The surface this nanobody covers is a patch of helices and loops where leucines lie among charged side chains. It belongs to a Fic-like C-terminal domain-containing protein from Marinagarivorans cellulosilyticus.

Target sequence: MNRLRKVKALRPQVRALIGELAKQEPLLREELQSRLNLSDRKSFRERYLKPAVSLDLIEMTAPEKPRSRSQRYRLTPAGRKLLG

Starting nanobody: EVQLLESGGGLVQAGDSLRLSCAASGRTDSLPAMGWFRQAPGKEREFVAAIILITGKTYYADSVKGRFTISRDNAKNTVYLQMNSLKPEDTAIYYCAATNDSVKANLKHESDVNYWGQGTQVTVSS

Computed backbone of the complex, before any changes:
């Protein structure tokens, strides 16, 4: 399947999030939220972060410490492959 | 709307293999995930396996890890469940499942499922 078609099928929020990580990774949650110009933490988590993690496009760098303030996010191998 | 059509069930002996197929039709172009649940007589329907359609990431119930493999053919909108080393305890009706919600893409719980197939019987004799 064509990579561009797969990317265009993603929700705009998920597309925007993985696009920021393609520019620079890994990033803190707050850094990602700031780059997306989002002030509402709940909306960022529910509409951006959770779907991207659920689809296996991004991952925590330290999943054993899920609530760490130093937690960062990066593209998964599948996420990098999708973006090319 | 999405329709799921299962095939491949049957009666086999312990140690045998079977491959189940589930073809999706309708509005399938953005489905996040598909998977399989099963229901043995007298038990609740339980998660078996799931696959994230865009990435190929897979999830398995502990009871089937190492024996069952879920795979996909996105060109055909089809997922497969290869079931090896079958045991009598694998006897159940197997249901194809799909979600249209990207937050629930691992299909871990029955409540995450938006679309069900009709079910196909798998019977493993000792």
């Amino acid at each position: 399947m064509n990579r561009l078609r797969k990317v265009k099928a993603l929700r705009p929020q998920v597309r925007a999030l993985i696009g920021e990580l393609a520019k620079q990774e890994p990033l803190l949650r707050e850094e990602l939220q700031s780059r997306l110009n989002l002030s509402d933490r709940k909306s960022f988590r529910e509409r951006y972060l959770k779907p991207a993690v659920s689809l296996d496009l991004i991952e925590m760098t330290a999943p054993e410490k899920p609530r760490s303030r130093s937690q960062r996010y990066r593209l998964t191998p599948a996420g990098r492959k999708l973006l090319g | 709307e999405v329709q799921l059509l299962e095939s491949g069930g049957g009666l086999v002996q312990a140690g045998d293999s079977l491959r189940l197929s589930c073809a999706a039709s309708g509005r399938t172009d953005s489905l996040p995930a598909m998977g399989w649940f099963r229901q043995a007589p007298g038990k609740e329907r339980e998660f078996v396996a799931a696959i994230i359609l865009i990435t190929g990431k897979t999830y398995y119930a502990d009871s089937v890890k190492g024996r069952f493999t879920i795979s996909r053919d996105n060109a055909k909108n089809t997922v497969y469940l290869q079931m090896n080393s079958l045991k009598p305890e694998d006897t159940a009706i197997y249901y194809c499942a799909a979600t249209n919600d990207s937050v629930k893409a691992n299909l871990k719980h029955e409540s995450d499922v938006n679309y069900w197939g009709q079910g196909t019987q798998v019977t493993v004799s000792s």

Numbering is sequential along each chain. At the start, the binder's CDR2 rests against target L10, L55, L57 and L82, while CDR3 hydrogen-bonds to target R11 and S54. Every structure and binding effect described here is computed, not measured. Each mutant is built on the best design so far, called the reference, and compared with it.

## Mutant 1: position 102

Problem: What does S102->E in CDR3 do?

Solution: The mutant scores above the start and becomes the reference. Serine hydrogen-bonds to target R11; glutamate lies against that arginine and forms a salt bridge, keeping the backbone hydrogen bond to target S54 and contact with L55. Pairing opposite charges probably explains the gain.

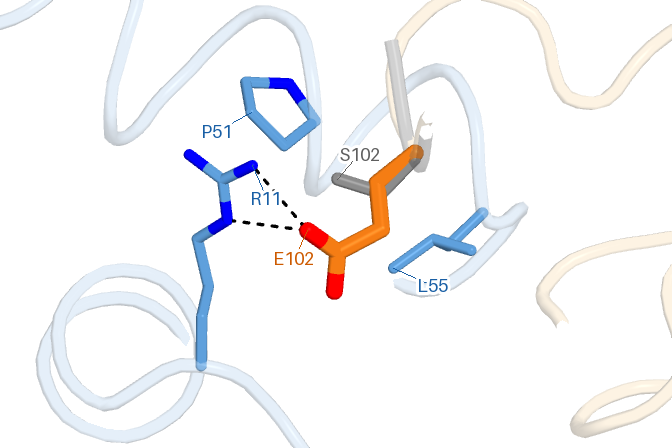
S102->E is shown with target R11, P51 and L55, the old side chain in gray, the new in orange and the target in blue. Throughout, dashed lines are the polar contacts of just the one model drawn; only those that persist from model to model count as bonds in the text.

## Mutant 2: position 29

Problem: How does D29->M in CDR1 fare?

Solution: It scores about level with the reference and is dropped. Both side chains only graze target A9, so there seems little to gain or lose.

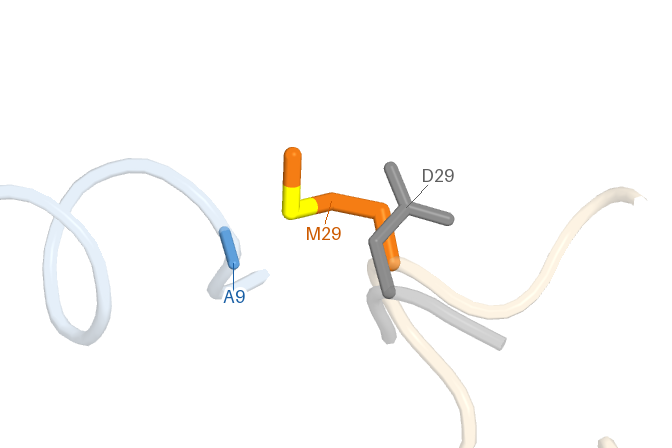
D29->M appears beside target A9.

## Mutant 3: a ring at 29

Problem: What about the larger D29->W?

Solution: The result is again roughly a tie, and D29 stays. The faint touch on target A9 gives way to no lasting contact, suggesting that this position lies outside the working interface.

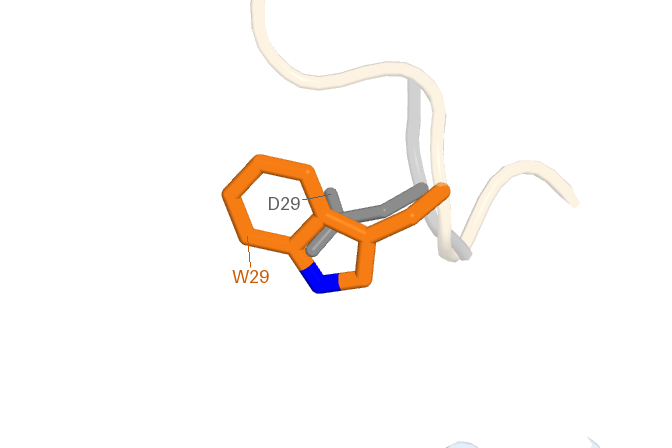
D29->W has no target residue near enough to draw.

## Mutant 4: positions 102 and 105

Problem: What follows from E102->A/A105->V in CDR3?

Solution: The pair scores about the same as the reference and is not kept. Alanine gives up the salt bridge to target R11 but holds the backbone bond to S54 and touches P51 and L55. Valine loses the backbone bond from position 105 to target S54, while binder I54 gains contact with target L55. Gains and losses may cancel.

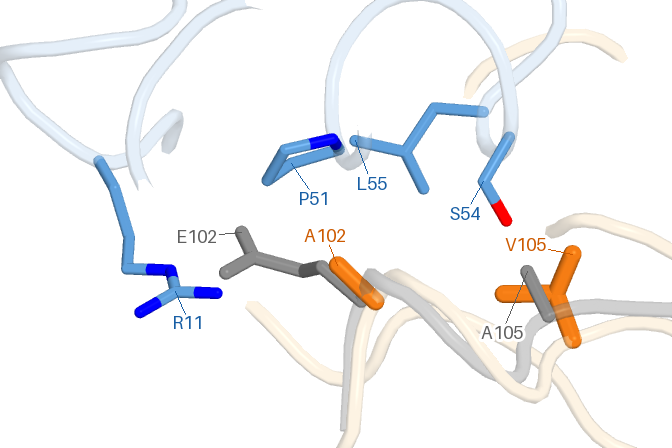
E102->A/A105->V is drawn with target R11, P51, S54 and L55.

## Mutant 5: positions 54 and 57

Problem: How does CDR2 respond to I54->Y/K57->I?

Solution: This mutant scores far below the reference. Binder I54 normally nestles against target K6, L10 and L82, and binder K57 against target D56; the mutant cannot be placed reliably. The ring may be too bulky, or isoleucine may suit an acidic neighbor poorly, but neither edit is tested alone.

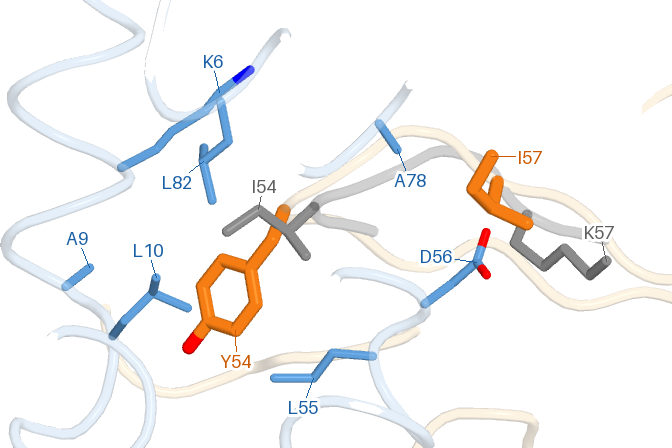
I54->Y/K57->I is shown near target K6, L10, D56 and L82.

## Mutant 6: position 57

Problem: Where does K57->R, which keeps the positive charge, land?

Solution: It lands about even with the reference, so lysine remains. Arginine keeps the contact with target D56 and adds a salt bridge. The contacts do not explain why this brings no gain.

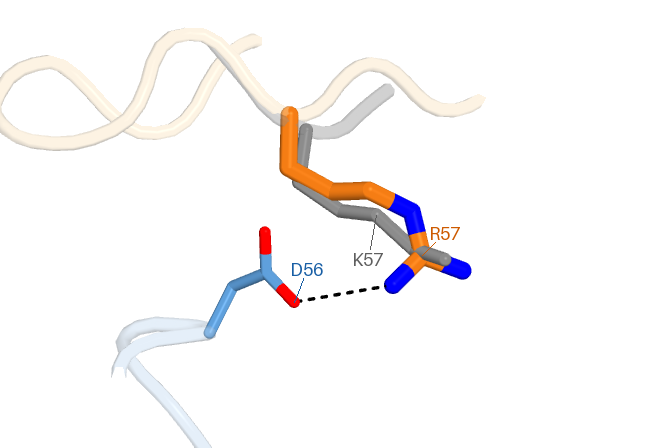
K57->R is pictured with target D56.

## Mutant 7: positions 55 and 104

Problem: What comes of T55->M/K104->Y, spanning CDR2 and CDR3?

Solution: Together the edits score far below the reference, with no dependable model of the complex. Binder T55 hydrogen-bonds to the backbone of target L55 and fits against D56, L57 and A78, whereas binder K104 only brushes target S54. Losing threonine's hydroxyl and compact shape is a plausible cause, though the edits are not separated.

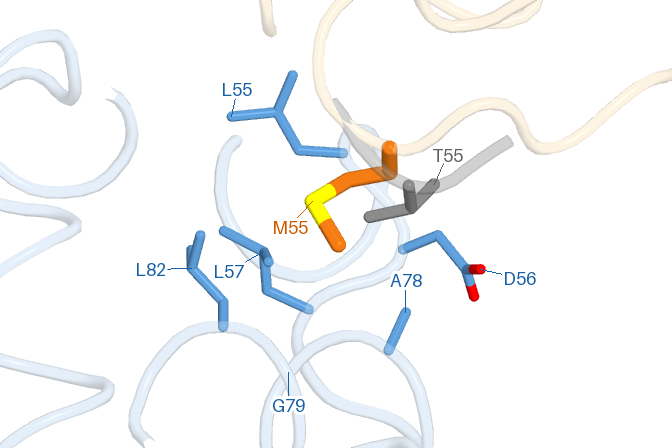
T55->M is shown among target L55, D56, L57 and A78.

## Mutant 8: position 32

Problem: What is the effect of P32->D in CDR1?

Solution: It scores above the reference and is carried forward with E102. Proline hardly reaches target L55, while aspartate rests against it and forms a salt bridge with target K8. Binder N100 also gains a backbone hydrogen bond to that lysine, although binder I54 loses target K6. Engaging K8 is the likely benefit.

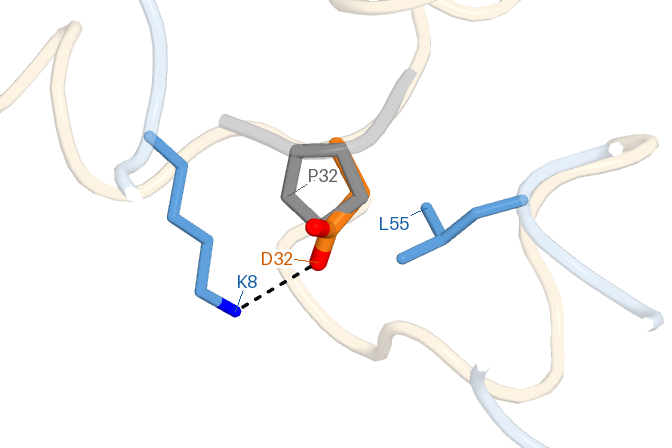
P32->D appears with target K8 and L55.

## Mutant 9: proline at 102

Problem: How does E102->P compare?

Solution: Proline scores below the reference. It keeps the packing and the backbone bond to target S54 but cannot pair with R11's charge. Binder D32 switches from target K8 to R11, as does binder N100, and binder R72 comes near the like charge of target K6. Since alanine is tolerated at 102 in mutant 4, this rearrangement may matter as much as the missing acid.

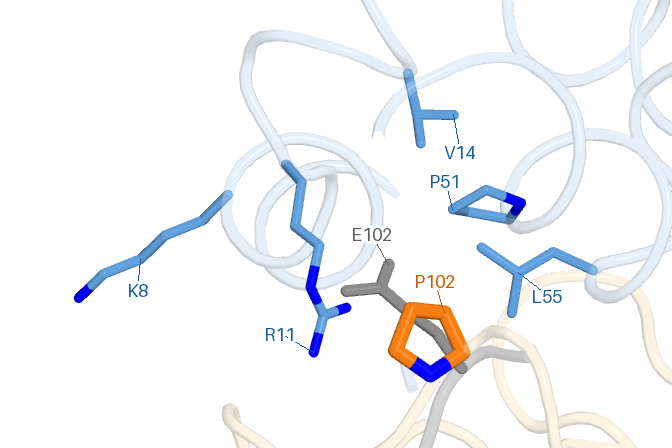
E102->P is drawn with target K8, R11, P51 and L55.

## Mutant 10: positions 32 and 102

Problem: What happens with D32->Q/E102->P?

Solution: The reference scores above this pair and stays. The salt bridges to target K8 and R11 vanish, along with binder N100's bond to K8, and glutamine only skims target L55. Binder I54 regains target K6, apparently too little to offset leaving those positive charges unpaired.

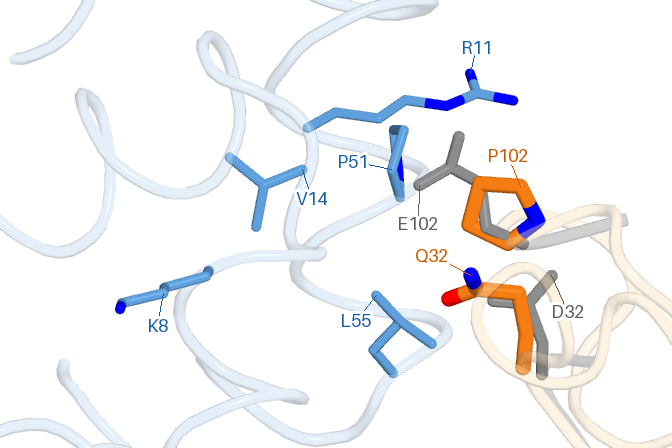
D32->Q/E102->P is shown with target K8, R11, P51 and L55.

## Mutant 11: positions 52 and 53

Problem: How does I52->Y/L53->Y in CDR2 turn out?

Solution: It scores far below the reference. Beforehand, binder I52 leans on target L55 and binder L53 lightly touches target V7; afterward, no trustworthy arrangement emerges. Adjacent aromatic rings may crowd the loop, though either edit could be responsible.

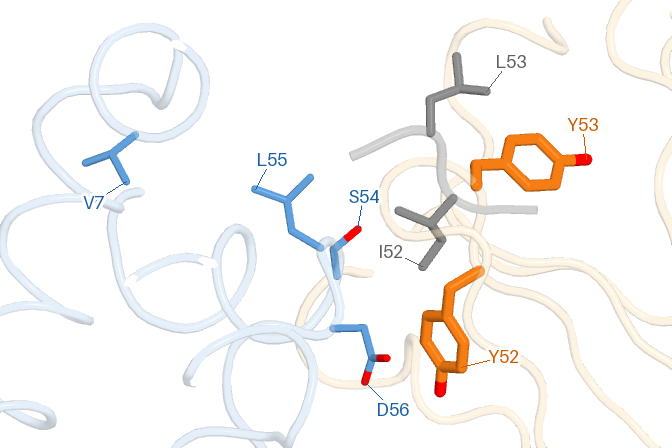
I52->Y/L53->Y appears near target V7, S54, L55 and D56.

## Mutant 12: phenylalanine at 102

Problem: What does E102->F bring?

Solution: The mutant falls far below the reference, and its position on the target is uncertain. Phenylalanine cannot replace the salt bridge to target R11. Alanine and proline also lack that bridge yet still dock in the models, so the ring's bulk is probably the additional problem.

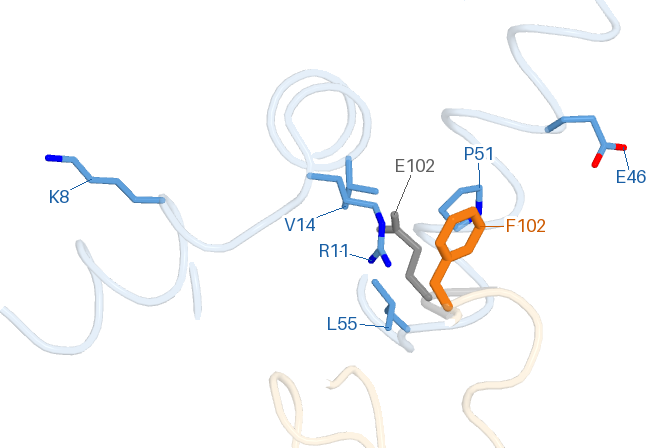
E102->F is pictured with target R11, V14, P51 and L55.

## Mutant 13: position 55

Problem: What does T55->W do on its own?

Solution: Tryptophan scores far below the reference's threonine and yields no credible complex. Threonine tucks against target D56, L57 and A78 while bonding to the backbone of L55. A site with room only for a small polar residue would fit both this result and mutant 7.

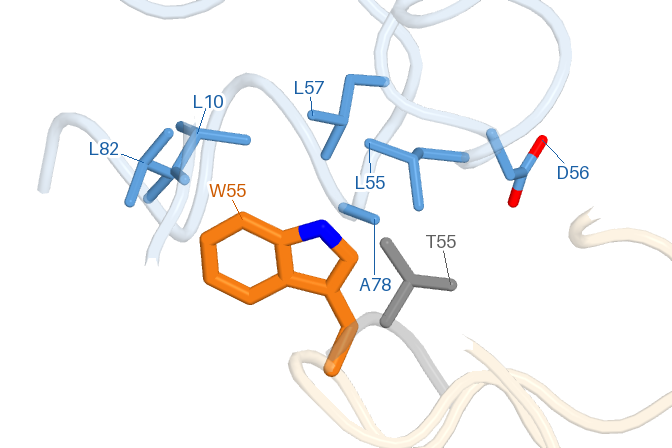
T55->W is shown among target L55, D56, L57 and A78.

## Mutant 14: position 52

Problem: How does I52->Q fare?

Solution: This edit puts the design far below the reference. Isoleucine offers target L55 a nonpolar partner, whereas with glutamine the model finds no convincing placement. A polar amide is probably costly to bury against leucine.

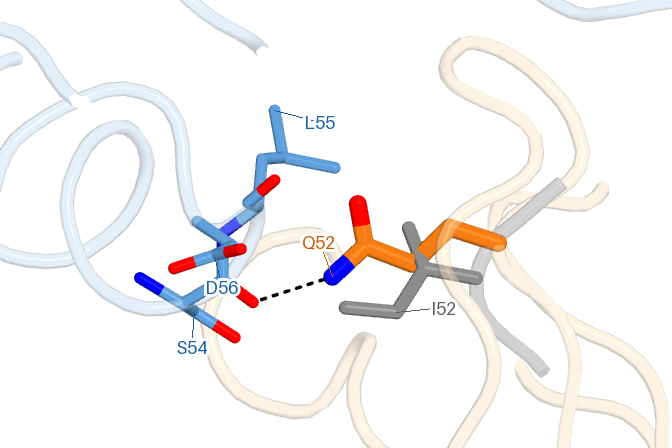
I52->Q is drawn beside target S54, L55 and D56.

## Mutant 15: arginine at 32

Problem: What follows when D32->R reverses a charge?

Solution: The mutant scores below the reference. Arginine hydrogen-bonds to the backbone of target A9, but the salt bridge to K8 disappears and the binder shifts. Binder N100 loses target K8 and binder E102 loses target P51. New contacts with target K6 and D56 apparently do not compensate for facing a lysine with another positive charge.

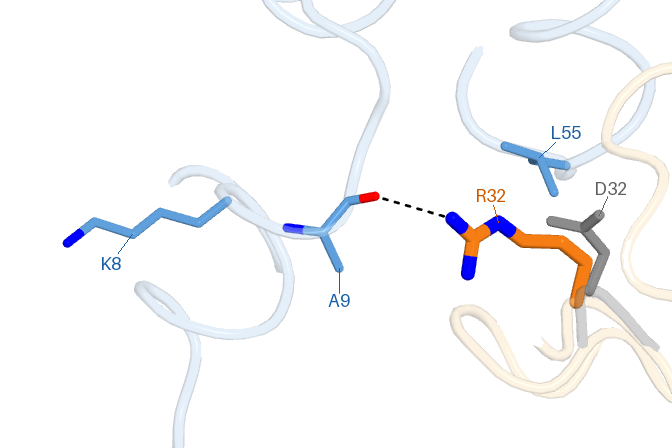
D32->R appears with target K8, A9 and L55.

## Mutant 16: positions 32 and 52

Problem: Where does D32->E/I52->E land?

Solution: It scores far below the reference, without a reliable docked structure. Binder position 32 keeps the charge that pairs with target K8, but position 52 trades its nonpolar contact with target L55 for an acid. Mutant 14 makes the latter the likelier cause, although the longer side chain at 32 could contribute.

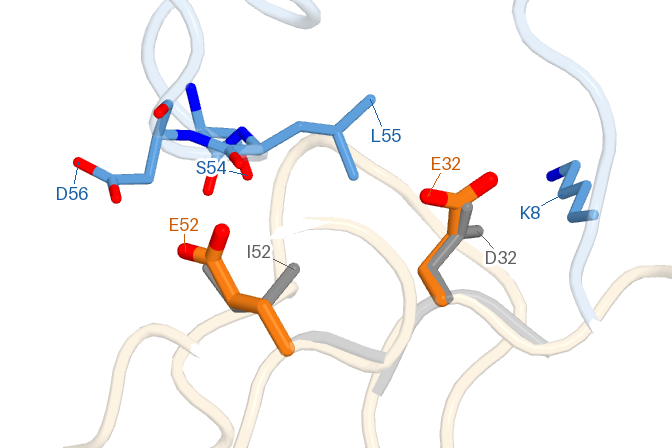
D32->E/I52->E is laid onto the reference's pose, with target K8, S54, L55 and D56.

## Mutant 17: another pair at 102 and 105

Problem: What results from E102->D/A105->V?

Solution: The pair scores far above the reference, and both edits are kept. The shorter acid retains the salt bridge to target R11, the backbone bond to S54 and contact with L55, but leaves P51. Binder positions 103 and 105 lose their backbone bonds to target S54, the new valine only grazes S54 and L55, and binder D32 loses target L55. These contacts do not explain the gain, and neither edit can be credited alone.

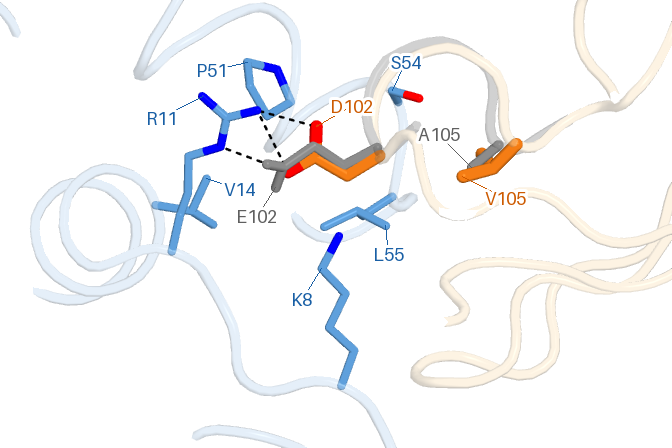
E102->D/A105->V is shown with target R11, P51, S54 and L55.

## What this target wants

The best design is mutant 17, which carries P32->D/S102->D/A105->V and scores far above the start.

Final nanobody: EVQLLESGGGLVQAGDSLRLSCAASGRTDSLDAMGWFRQAPGKEREFVAAIILITGKTYYADSVKGRFTISRDNAKNTVYLQMNSLKPEDTAIYYCAATNDDVKVNLKHESDVNYWGQGTQVTVSS

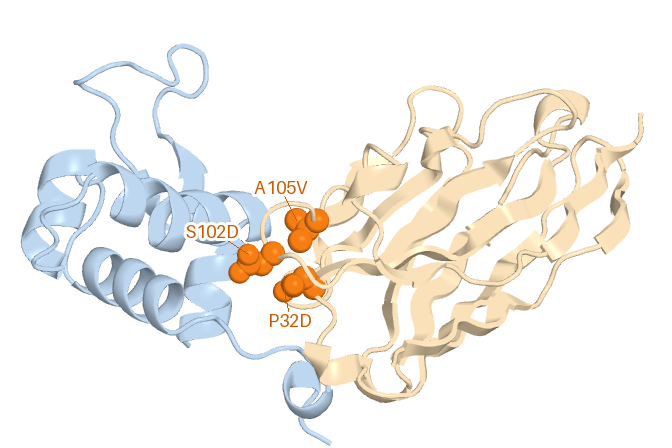
The final complex has the target in pale blue and the binder in pale orange, with side chains changed from the start as orange spheres.

The predictions favor acids facing the target's basic loop: binder D32 pairs with target K8, supported by the backbone of binder N100, and binder D102 pairs with target R11. Aspartate at 102 is tested only alongside V105, so the two are best kept together.

They also favor the original CDR2, with nonpolar I52 on target L55, I54 against target V7, L10 and L82, and small, polar T55 bonded to the target's backbone. Either lysine or arginine serves at binder position 57 beside target D56. In CDR3, V103 covers target K50 and P51, while the edits at binder position 29 make little difference.

For predicted binding, the things to avoid are polar residues at binder position 52, bulky ones at 55 or 102, proline at 102 and a positive charge at 32. Tyrosines at 52 to 54 also look unfavorable, though that evidence comes only from paired edits.